Editing a nanobody against FliT

The target is the flagellar protein FliT from Cerasibacillus: MQAVQVVYELTLDMLHLLQKRQHIERHDVIEQLTHFIEEREQVLRKLSPPYSQDELKIGQKIISLNKLIEQEMYALFTELKQDMKQTKRQRKSTHSYVNPYRSVQTNDGMFMDQKK

The starting binder is a nanobody, numbered sequentially along its chain: QVQLQESGGGLVQAGGSLRLSCAASGRTIGILRVGWFRQAPGKEREFVATISVYSGVTYYTDSVKGRFTISRDNAKNTVYLQMNSLKPDDTAVYYCAAATSFLRPPDEPDAYDYWGQGTQVTVSS

In silico complex, binder last:
Amino acid sequence: MQAVQVVYELTLDMLHLLQKRQHIERHDVIEQLTHFIEEREQVLRKLSPPYSQDELKIGQKIISLNKLIEQEMYALFTELKQDMKQTKRQRKSTHSYVNPYRSVQTNDGMFMDQKK
Amino acid sequence: QVQLQESGGGLVQAGGSLRLSCAASGRTIGILRVGWFRQAPGKEREFVATISVYSGVTYYTDSVKGRFTISRDNAKNTVYLQMNSLKPDDTAVYYCAAATSFLRPPDEPDAYDYWGQGTQVTVSS
């Protein structure tokens, strides 16, 4: 299986996890999201320019999915902030939030900047 | 840990149908793929089909395309293999398997971390 296809499938699963997050415990969403980001980073290291036309086509799908993921991430962070406000006394969790924007921006750049 | 339990096997005439079920229990949030493998006597375990739990993307071995359909019911943590137009060559023990990573090809047994005990499917001519 082509590495770019694996990135696409990971990205698609990330989006579906986020879209269905209301049915999943918040901690489990964050843990699974972290796992997707880590695996996506590992596969991205296997990709290098120049990219084939097939890789560029799949890359465009990934870029589109990343935009949807960014929207879902903003919604998730808003929900987390609201939850923290409601509890007021909630102690600092030992579970850190994942910064998903690092990986999203990285793989967008891989495909958007490749030319001719 | 994750436990997988297959059901739905049995004896059926050629041309008939069966539906296999794979029920997952335990910490299932980390399962990314559920697949079916089969092993006929004297043969190696062979990939049949797999499904991505979150996105529903499917893969099939060529010999079952158009006859078998893999699907999932997330509310029940259950994956199904609908087997139609069964042939004697489909006779095997069918194993359900679950993967927690996308890093290995989904048609390889080594991609899967958890396995059921298997259910016998016998197709008579």

All structures and binding effects described here are predicted by computation, and none has been measured.

In round 1, binder Tyr59 in CDR2 lies against target Met1 and Glu9 and hydrogen-bonds to Glu9, while binder Ser101 in CDR3 hydrogen-bonds to target Glu39. Is binding worse or better with p.Tyr59Trp and p.Ser101Tyr?

Prediction: Far worse, and the complex cannot be modelled reliably. Both side chains grow, which may disrupt their hydrogen bonds, but the pairing hides each edit's share. The starting design remains the parent sequence.

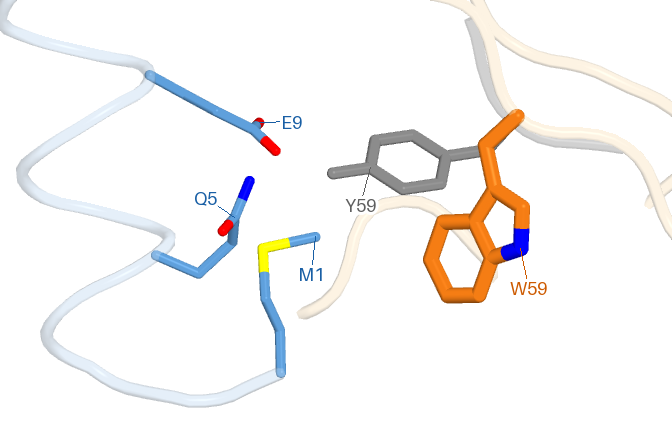
The p.Tyr59Trp variant is laid onto the parent's pose, with the old side chain gray, the new one orange, and target Met1, Gln5 and Glu9 blue. These views use one predicted model apiece and draw its polar contacts as dashes; the text counts only contacts that most of the models share.

In round 2, binder Arg27 in CDR1 forms salt bridges with target Asp28 and Glu31. What does p.Arg27Lys do to the strength of the complex?

Prediction: It weakens it greatly, leaving the binder's position uncertain. Lysine keeps the charge, but arginine's longer reach and broad guanidinium group probably span the acidic pair better. Arg27 stays.

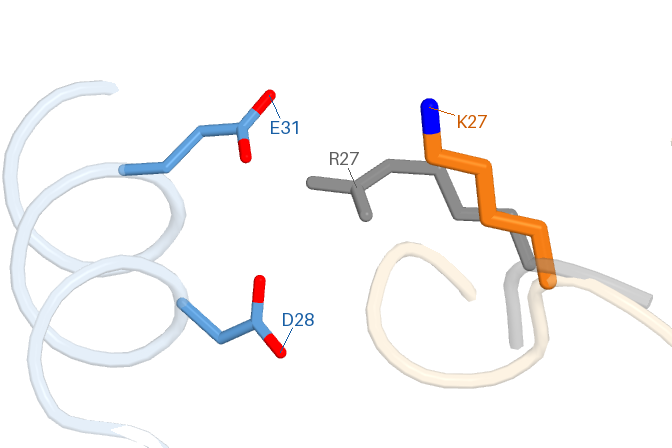
The edit p.Arg27Lys appears with target Asp28 and Glu31.

In round 3, binder Ile29 in CDR1 rests against target Ile24 and Asp28. Would the p.Ile29Asn variant lose grip on the target?

Prediction: Yes, its grip would loosen sharply, and no dependable arrangement emerges. Asparagine is similar in size but polar, so the site seems to need isoleucine's hydrocarbon surface. The edit is dropped.

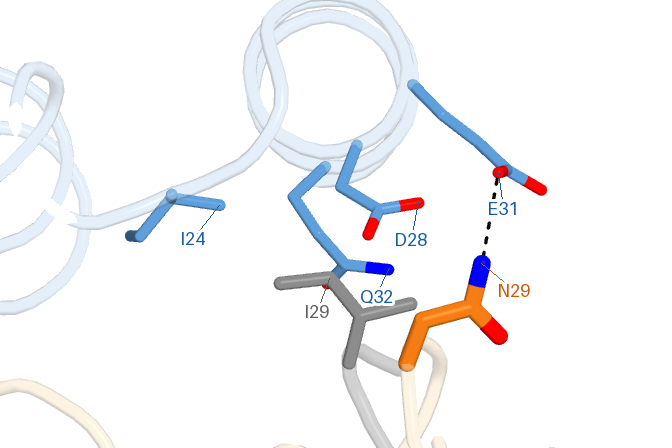
The edit p.Ile29Asn is shown near target Ile24, Asp28, Glu31 and Gln32.

Round 4 changes binder Ile29, still against target Ile24 and Asp28, and binder Leu103 in CDR3, which leans on target Glu39 and Gln42. Is binding worse or better with p.Ile29Pro and p.Leu103Gln?

Prediction: Much worse, with no trustworthy model of the complex. Proline restricts the backbone and glutamine makes a nonpolar contact polar, so either could be responsible. Neither is kept.

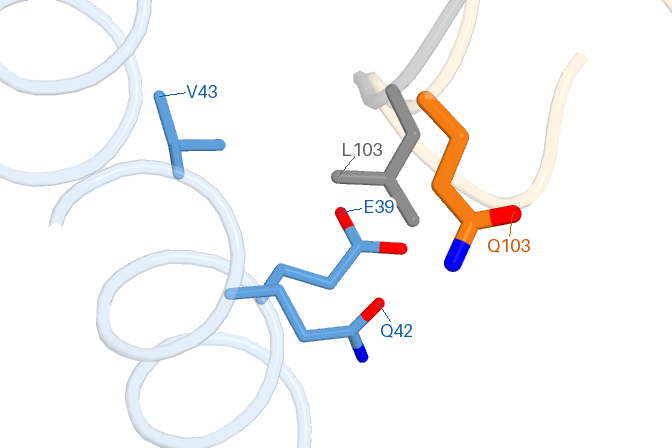
The p.Leu103Gln variant is overlaid on the parent's pose beside target Glu39, Gln42 and Val43.

Round 5 returns to binder Ser101, which hydrogen-bonds to target Glu39. What does p.Ser101His do to the strength of the complex?

Prediction: It weakens it severely, and the binder has no clear placement. Histidine can donate a hydrogen bond, but its ring, like tyrosine's in round 1, may be too large for this spot. Ser101 remains.

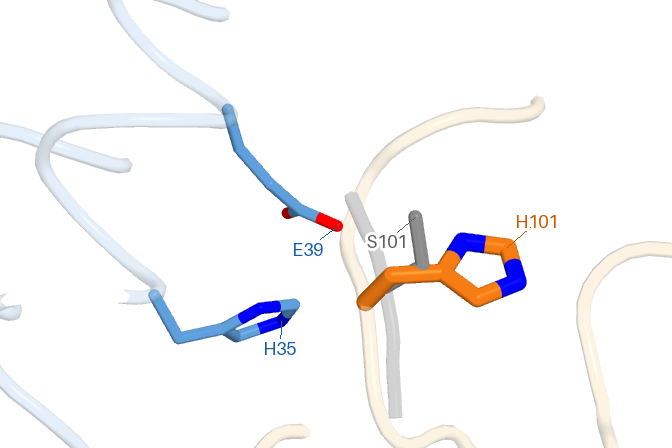
The p.Ser101His variant is placed on the parent's pose with target His35 and Glu39.

In round 6, binder Ser52 in CDR2 only grazes target Asp13. Would the p.Ser52Arg variant lose grip on the target?

Prediction: Yes, by a wide margin, and its docking becomes uncertain. A positive charge near aspartate looks attractive, but there may be no room for so long a side chain. The parent sequence is unchanged.

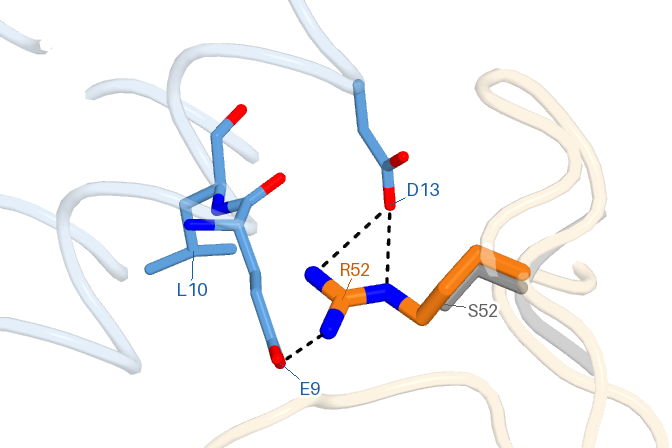
The edit p.Ser52Arg is drawn with target Glu9, Leu10 and Asp13.

In round 7, binder Tyr54 in CDR2 spreads across target Asp13, Leu17, Gln32 and Phe36. Is binding worse or better with p.Tyr54Lys?

Prediction: Far worse, and no reliable binding geometry is found. A flexible, charged chain probably cannot replace the fit of tyrosine's flat ring against target Leu17 and Phe36. Tyr54 is retained.

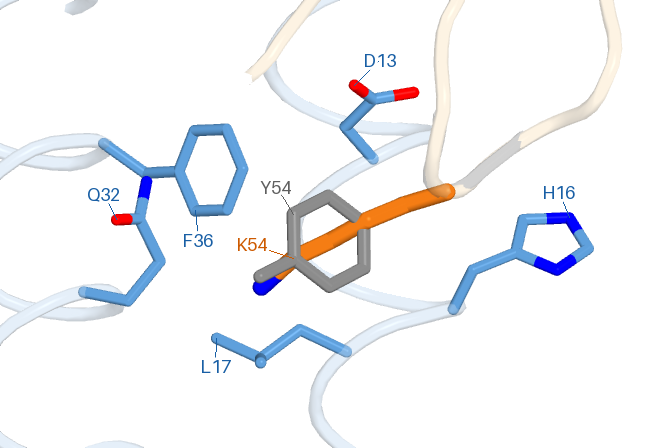
The p.Tyr54Lys variant is set on the parent's pose among target Asp13, His16, Leu17, Gln32 and Phe36.

In round 8, binder Ile29 contacts target Ile24 and Asp28, and binder Arg33 in CDR1 forms a salt bridge with target Glu9. What do p.Ile29Arg and p.Arg33His do to the strength of the complex?

Prediction: They weaken it greatly, and the model is too uncertain to show contacts. The shorter, mostly neutral histidine is unlikely to preserve the salt bridge, and arginine may spoil the packing at 29. Their effects cannot be separated, and both are discarded.

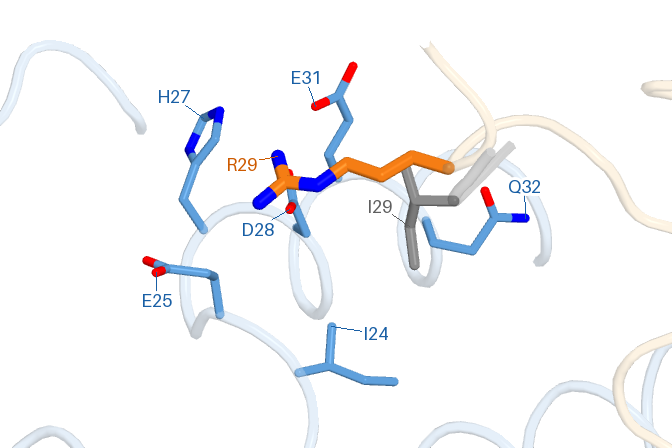
The p.Ile29Arg variant is laid onto the parent's pose near target Ile24, Asp28, Glu31 and Gln32.

Round 9 revisits binder Ser52, in marginal contact with target Asp13. Would the p.Ser52Val variant lose grip on the target?

Prediction: Yes, its grip would loosen greatly, with no convincing bound arrangement. Serine's faint contact does not explain this. Since arginine also fares badly, the site may be cramped, or serine may help shape the loop. Ser52 stays.

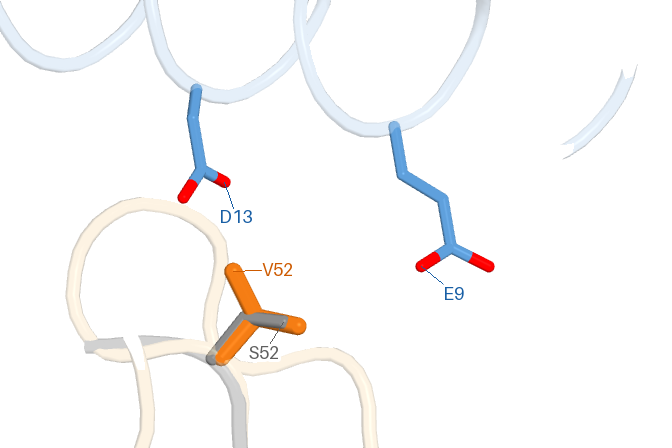
The p.Ser52Val variant is superimposed on the parent's pose with target Glu9 and Asp13.

In round 10, binder Gly30 in CDR1 just brushes target Gln32. Is binding worse or better with p.Gly30His?

Prediction: Better. His30 hydrogen-bonds to target Glu31 and Gln32 and lies against Glu31. The gain likely comes from reaching polar groups that glycine, with no side chain, leaves unused. This variant becomes the parent sequence.

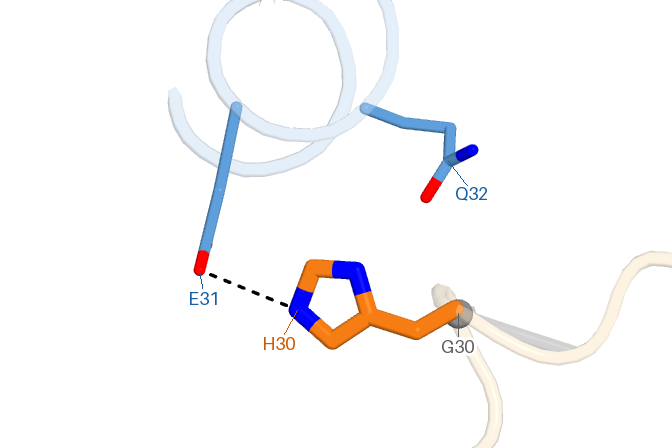
The edit p.Gly30His appears beside target Glu31 and Gln32.

In round 11, binder His30 is hydrogen-bonded to target Glu31 and Gln32. Binder Phe102 in CDR3 sits against target Glu9, Leu10 and Asp13, its backbone hydrogen-bonded to Glu39. What do p.His30Gly and p.Phe102Tyr do to the strength of the complex?

Prediction: They strengthen it. Tyr102 keeps the backbone bond and the packing against Leu10 and Asp13, and adds a hydrogen bond to Asp13, though it no longer packs against Glu9. Gly30 gives up histidine's bonds, and binder Tyr54 loses target Gln32.

This variant differs from the start only at 102, so tyrosine there is predicted to help more than histidine at 30, plausibly through its hydroxyl. The new parent sequence has Gly30 and Tyr102.

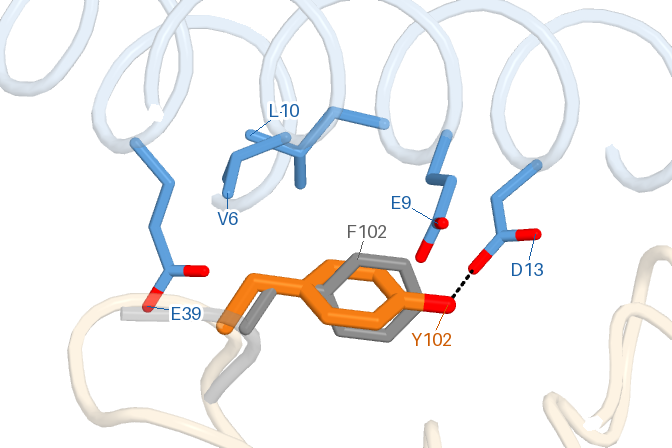
The edit p.Phe102Tyr is shown with target Val6, Glu9, Leu10, Asp13 and Glu39.

In round 12, binder Arg27 bridges target Asp28 and Glu31, while binder Ser52 skims target Glu9 and Asp13. Would a variant with p.Arg27Lys and p.Ser52Ala lose grip on the target?

Prediction: Yes, its grip would loosen. Lys27 loses the salt bridges and only grazes Glu31, Ala52 hardly meets Asp13, and binder Tyr102 gains contact with target Val6. Round 2 makes lysine the likely cause, although alanine is not tested alone. Neither edit is carried forward.

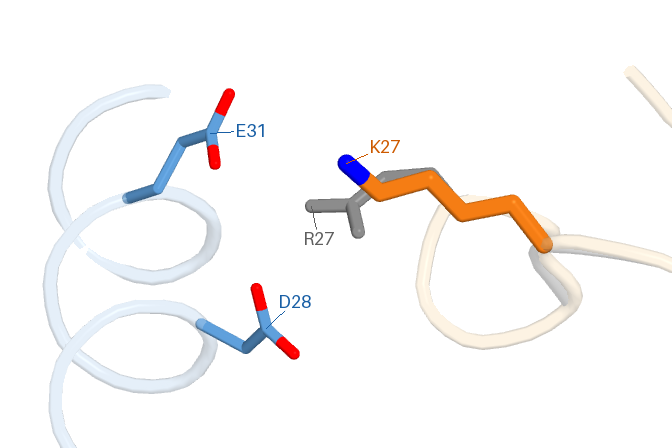
The edit p.Arg27Lys is drawn beside target Asp28 and Glu31.

In round 13, binder Tyr54 covers target Asp13, Leu17 and Phe36, and binder Tyr59 touches and hydrogen-bonds to target Glu9. Is binding worse or better with p.Tyr54Trp and p.Tyr59Phe?

Prediction: Far worse. Trp54 keeps tyrosine's contacts, reaches target His16 and Ile24, and makes a backbone hydrogen bond with His16, but Phe59 has no lasting contact with the target. Losing the hydroxyl at 59 may outweigh the wider packing, or tryptophan may itself fit awkwardly. Both tyrosines stay.

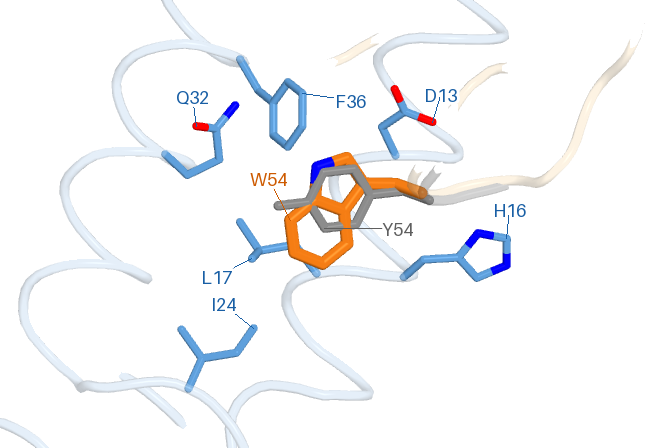
The edit p.Tyr54Trp appears among target Asp13, His16, Leu17, Ile24 and Phe36.

In round 14, binder Leu103 lies along target Glu39 and Gln42. What does p.Leu103Glu do to the strength of the complex?

Prediction: It weakens it drastically, and the binder cannot be placed with confidence. Glutamate removes a nonpolar surface and brings a negative charge near Glu39, which probably repels it. Leu103 remains.

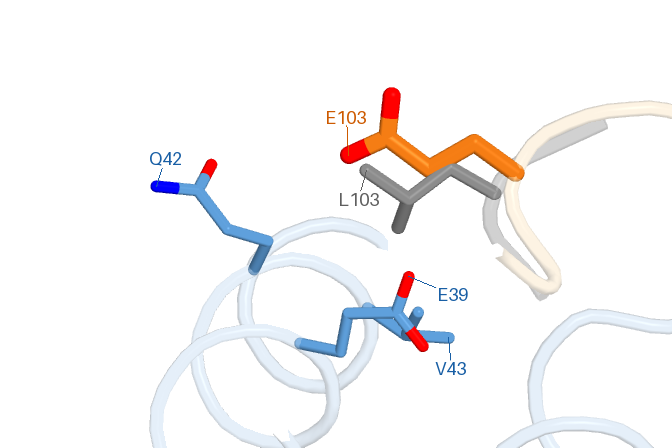
The edit p.Leu103Glu is shown with target Glu39, Gln42 and Val43.

In round 15, binder Leu32 in CDR1 rests on target Phe36. Binder Tyr102 lies against target Leu10 and Asp13, hydrogen-bonding to Asp13 and, through its backbone, to Glu39. Would a variant with p.Leu32Val and p.Tyr102Arg lose grip on the target?

Prediction: No, its grip would tighten. Val32 still meets Phe36. Arg102 forms salt bridges with target Glu9 and Asp13, packs against Glu9 and Leu10, and keeps the backbone bond. Elsewhere, binder Tyr54 gains target Lys20, and binder Ser55 loses a hydrogen bond to Asp13.

Arginine suits this acidic patch, as tyrosine's hydroxyl donor appears to, but neither edit is isolated, so the credit belongs to the pair. Both enter the parent sequence.

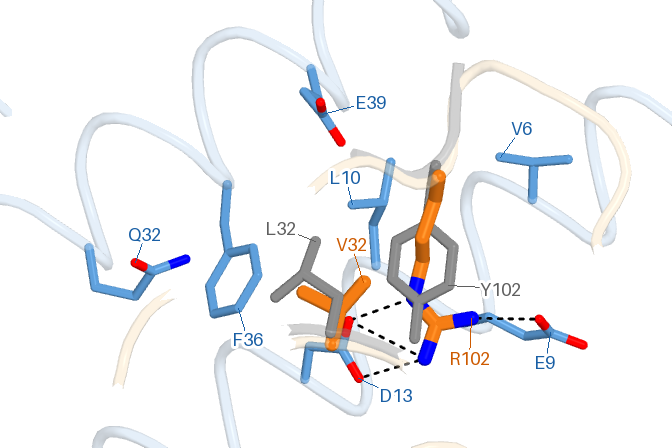
The edits p.Tyr102Arg and p.Leu32Val are drawn with target Glu9, Leu10, Asp13, Phe36 and Glu39.

In round 16, binder Ile29 now contacts target Asp28 and Gln32, and binder Pro106 in CDR3 touches target Met1. Is binding worse or better with p.Ile29Val and p.Pro106Tyr?

Prediction: Worse. Val29 keeps Asp28 but loses Gln32, and Tyr106 finds no steady partner. Binder Tyr54 also loses target Lys20, and binder Tyr59 loses Met1. A shorter side chain at 29 and a less rigid loop at 106 could each loosen the fit. Both edits are dropped.

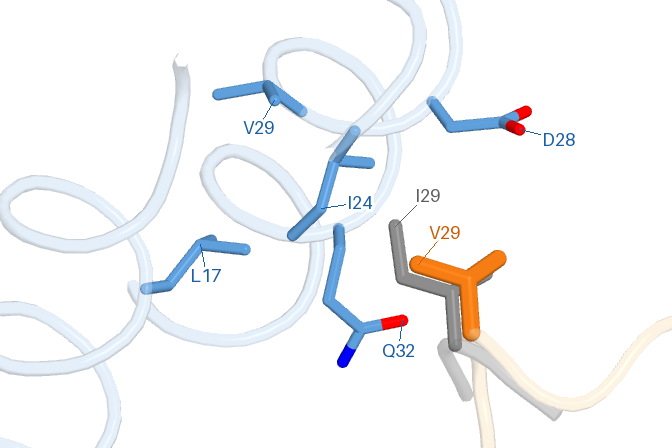
The edit p.Ile29Val appears near target Leu17, Ile24, Asp28, Val29 and Gln32.

In round 17, binder Tyr54 spans target Asp13, His16, Leu17, Lys20 and Phe36, while binder Leu103 meets target Glu39 and Gln42. What do p.Tyr54Arg and p.Leu103Gly do to the strength of the complex?

Prediction: They weaken it greatly, leaving no credible model of binding. Arginine replaces a ring with a charged chain, as lysine does in round 7, and glycine removes leucine's packing surface. Either might suffice, and neither is kept.

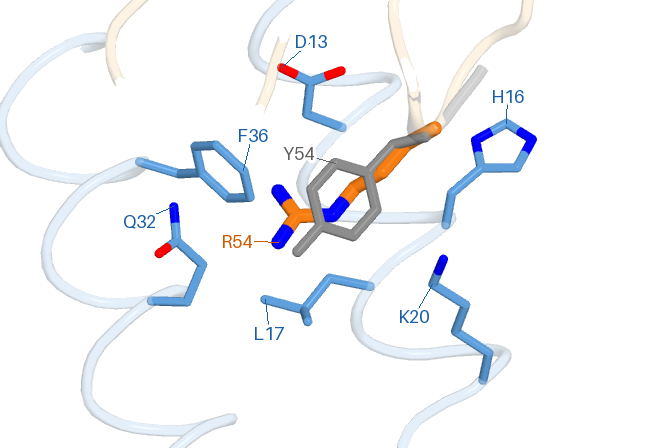
The p.Tyr54Arg variant is overlaid on the parent's pose with target Asp13, His16, Leu17, Lys20 and Phe36.

In round 18, binder Arg27 pairs with target Asp28 and Glu31, and binder Tyr59 lies against target Met1 and Glu9, hydrogen-bonding to Glu9. Would a variant with p.Arg27Asn and p.Tyr59Leu lose grip on the target?

Prediction: Yes, its grip would loosen greatly. Neither new residue holds a steady contact, binder Tyr54 loses target Lys20, and binder Ser55 loses target Leu12. Asparagine lacks the charge and leucine the hydroxyl, so both may contribute. The parent sequence stands.

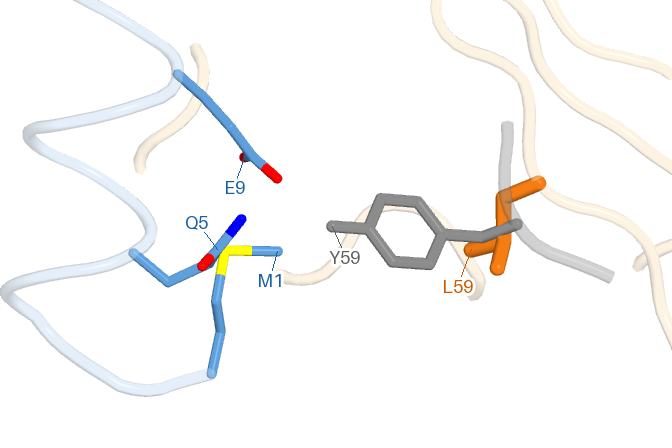
The edit p.Tyr59Leu is shown with target Met1, Gln5 and Glu9.

The best design comes from round 15 and differs from the start by p.Leu32Val and p.Phe102Arg. It is predicted to bind far better, with a confidently modelled interface. Its sequence is: QVQLQESGGGLVQAGGSLRLSCAASGRTIGIVRVGWFRQAPGKEREFVATISVYSGVTYYTDSVKGRFTISRDNAKNTVYLQMNSLKPDDTAVYYCAAATSRLRPPDEPDAYDYWGQGTQVTVSS

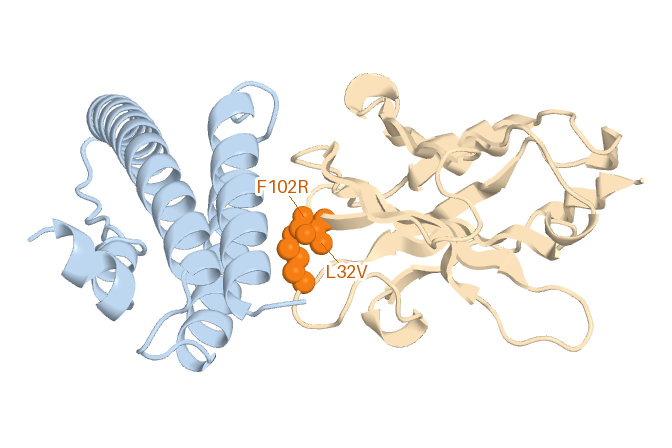
The whole final complex shows the target in pale blue and the binder in pale orange, with side chains that differ from the start as orange spheres.

The predictions favor a binder that meets FliT's acidic helical surface with well-placed positive charges and hydrogen-bond donors. Binder Arg27 serves target Asp28 and Glu31, binder Arg33 and Tyr59 serve Glu9, and binder Ser101 serves Glu39. Position 102, facing target Glu9 and Asp13, prefers tyrosine to phenylalanine and does best as arginine, tested together with Val32. Histidine at binder position 30 helps the starting design but is untested alongside either change at 102.

For packing, the predictions favor binder Tyr54 over target Leu17 and Phe36, an aliphatic residue at 32 against Phe36, isoleucine at 29 beside Asp28 and leucine at 103 beside Glu39 and Gln42. They argue against enlarging binder Ser52 or Ser101, putting polar or charged residues at 29 or 103, and replacing the ring at 54 with a charged chain. Binder Arg33, Tyr59 and Pro106 are changed only in pairs, so the case for keeping them is less direct. Positive charge alone is not enough, since even lysine in place of binder Arg27 is predicted to weaken binding.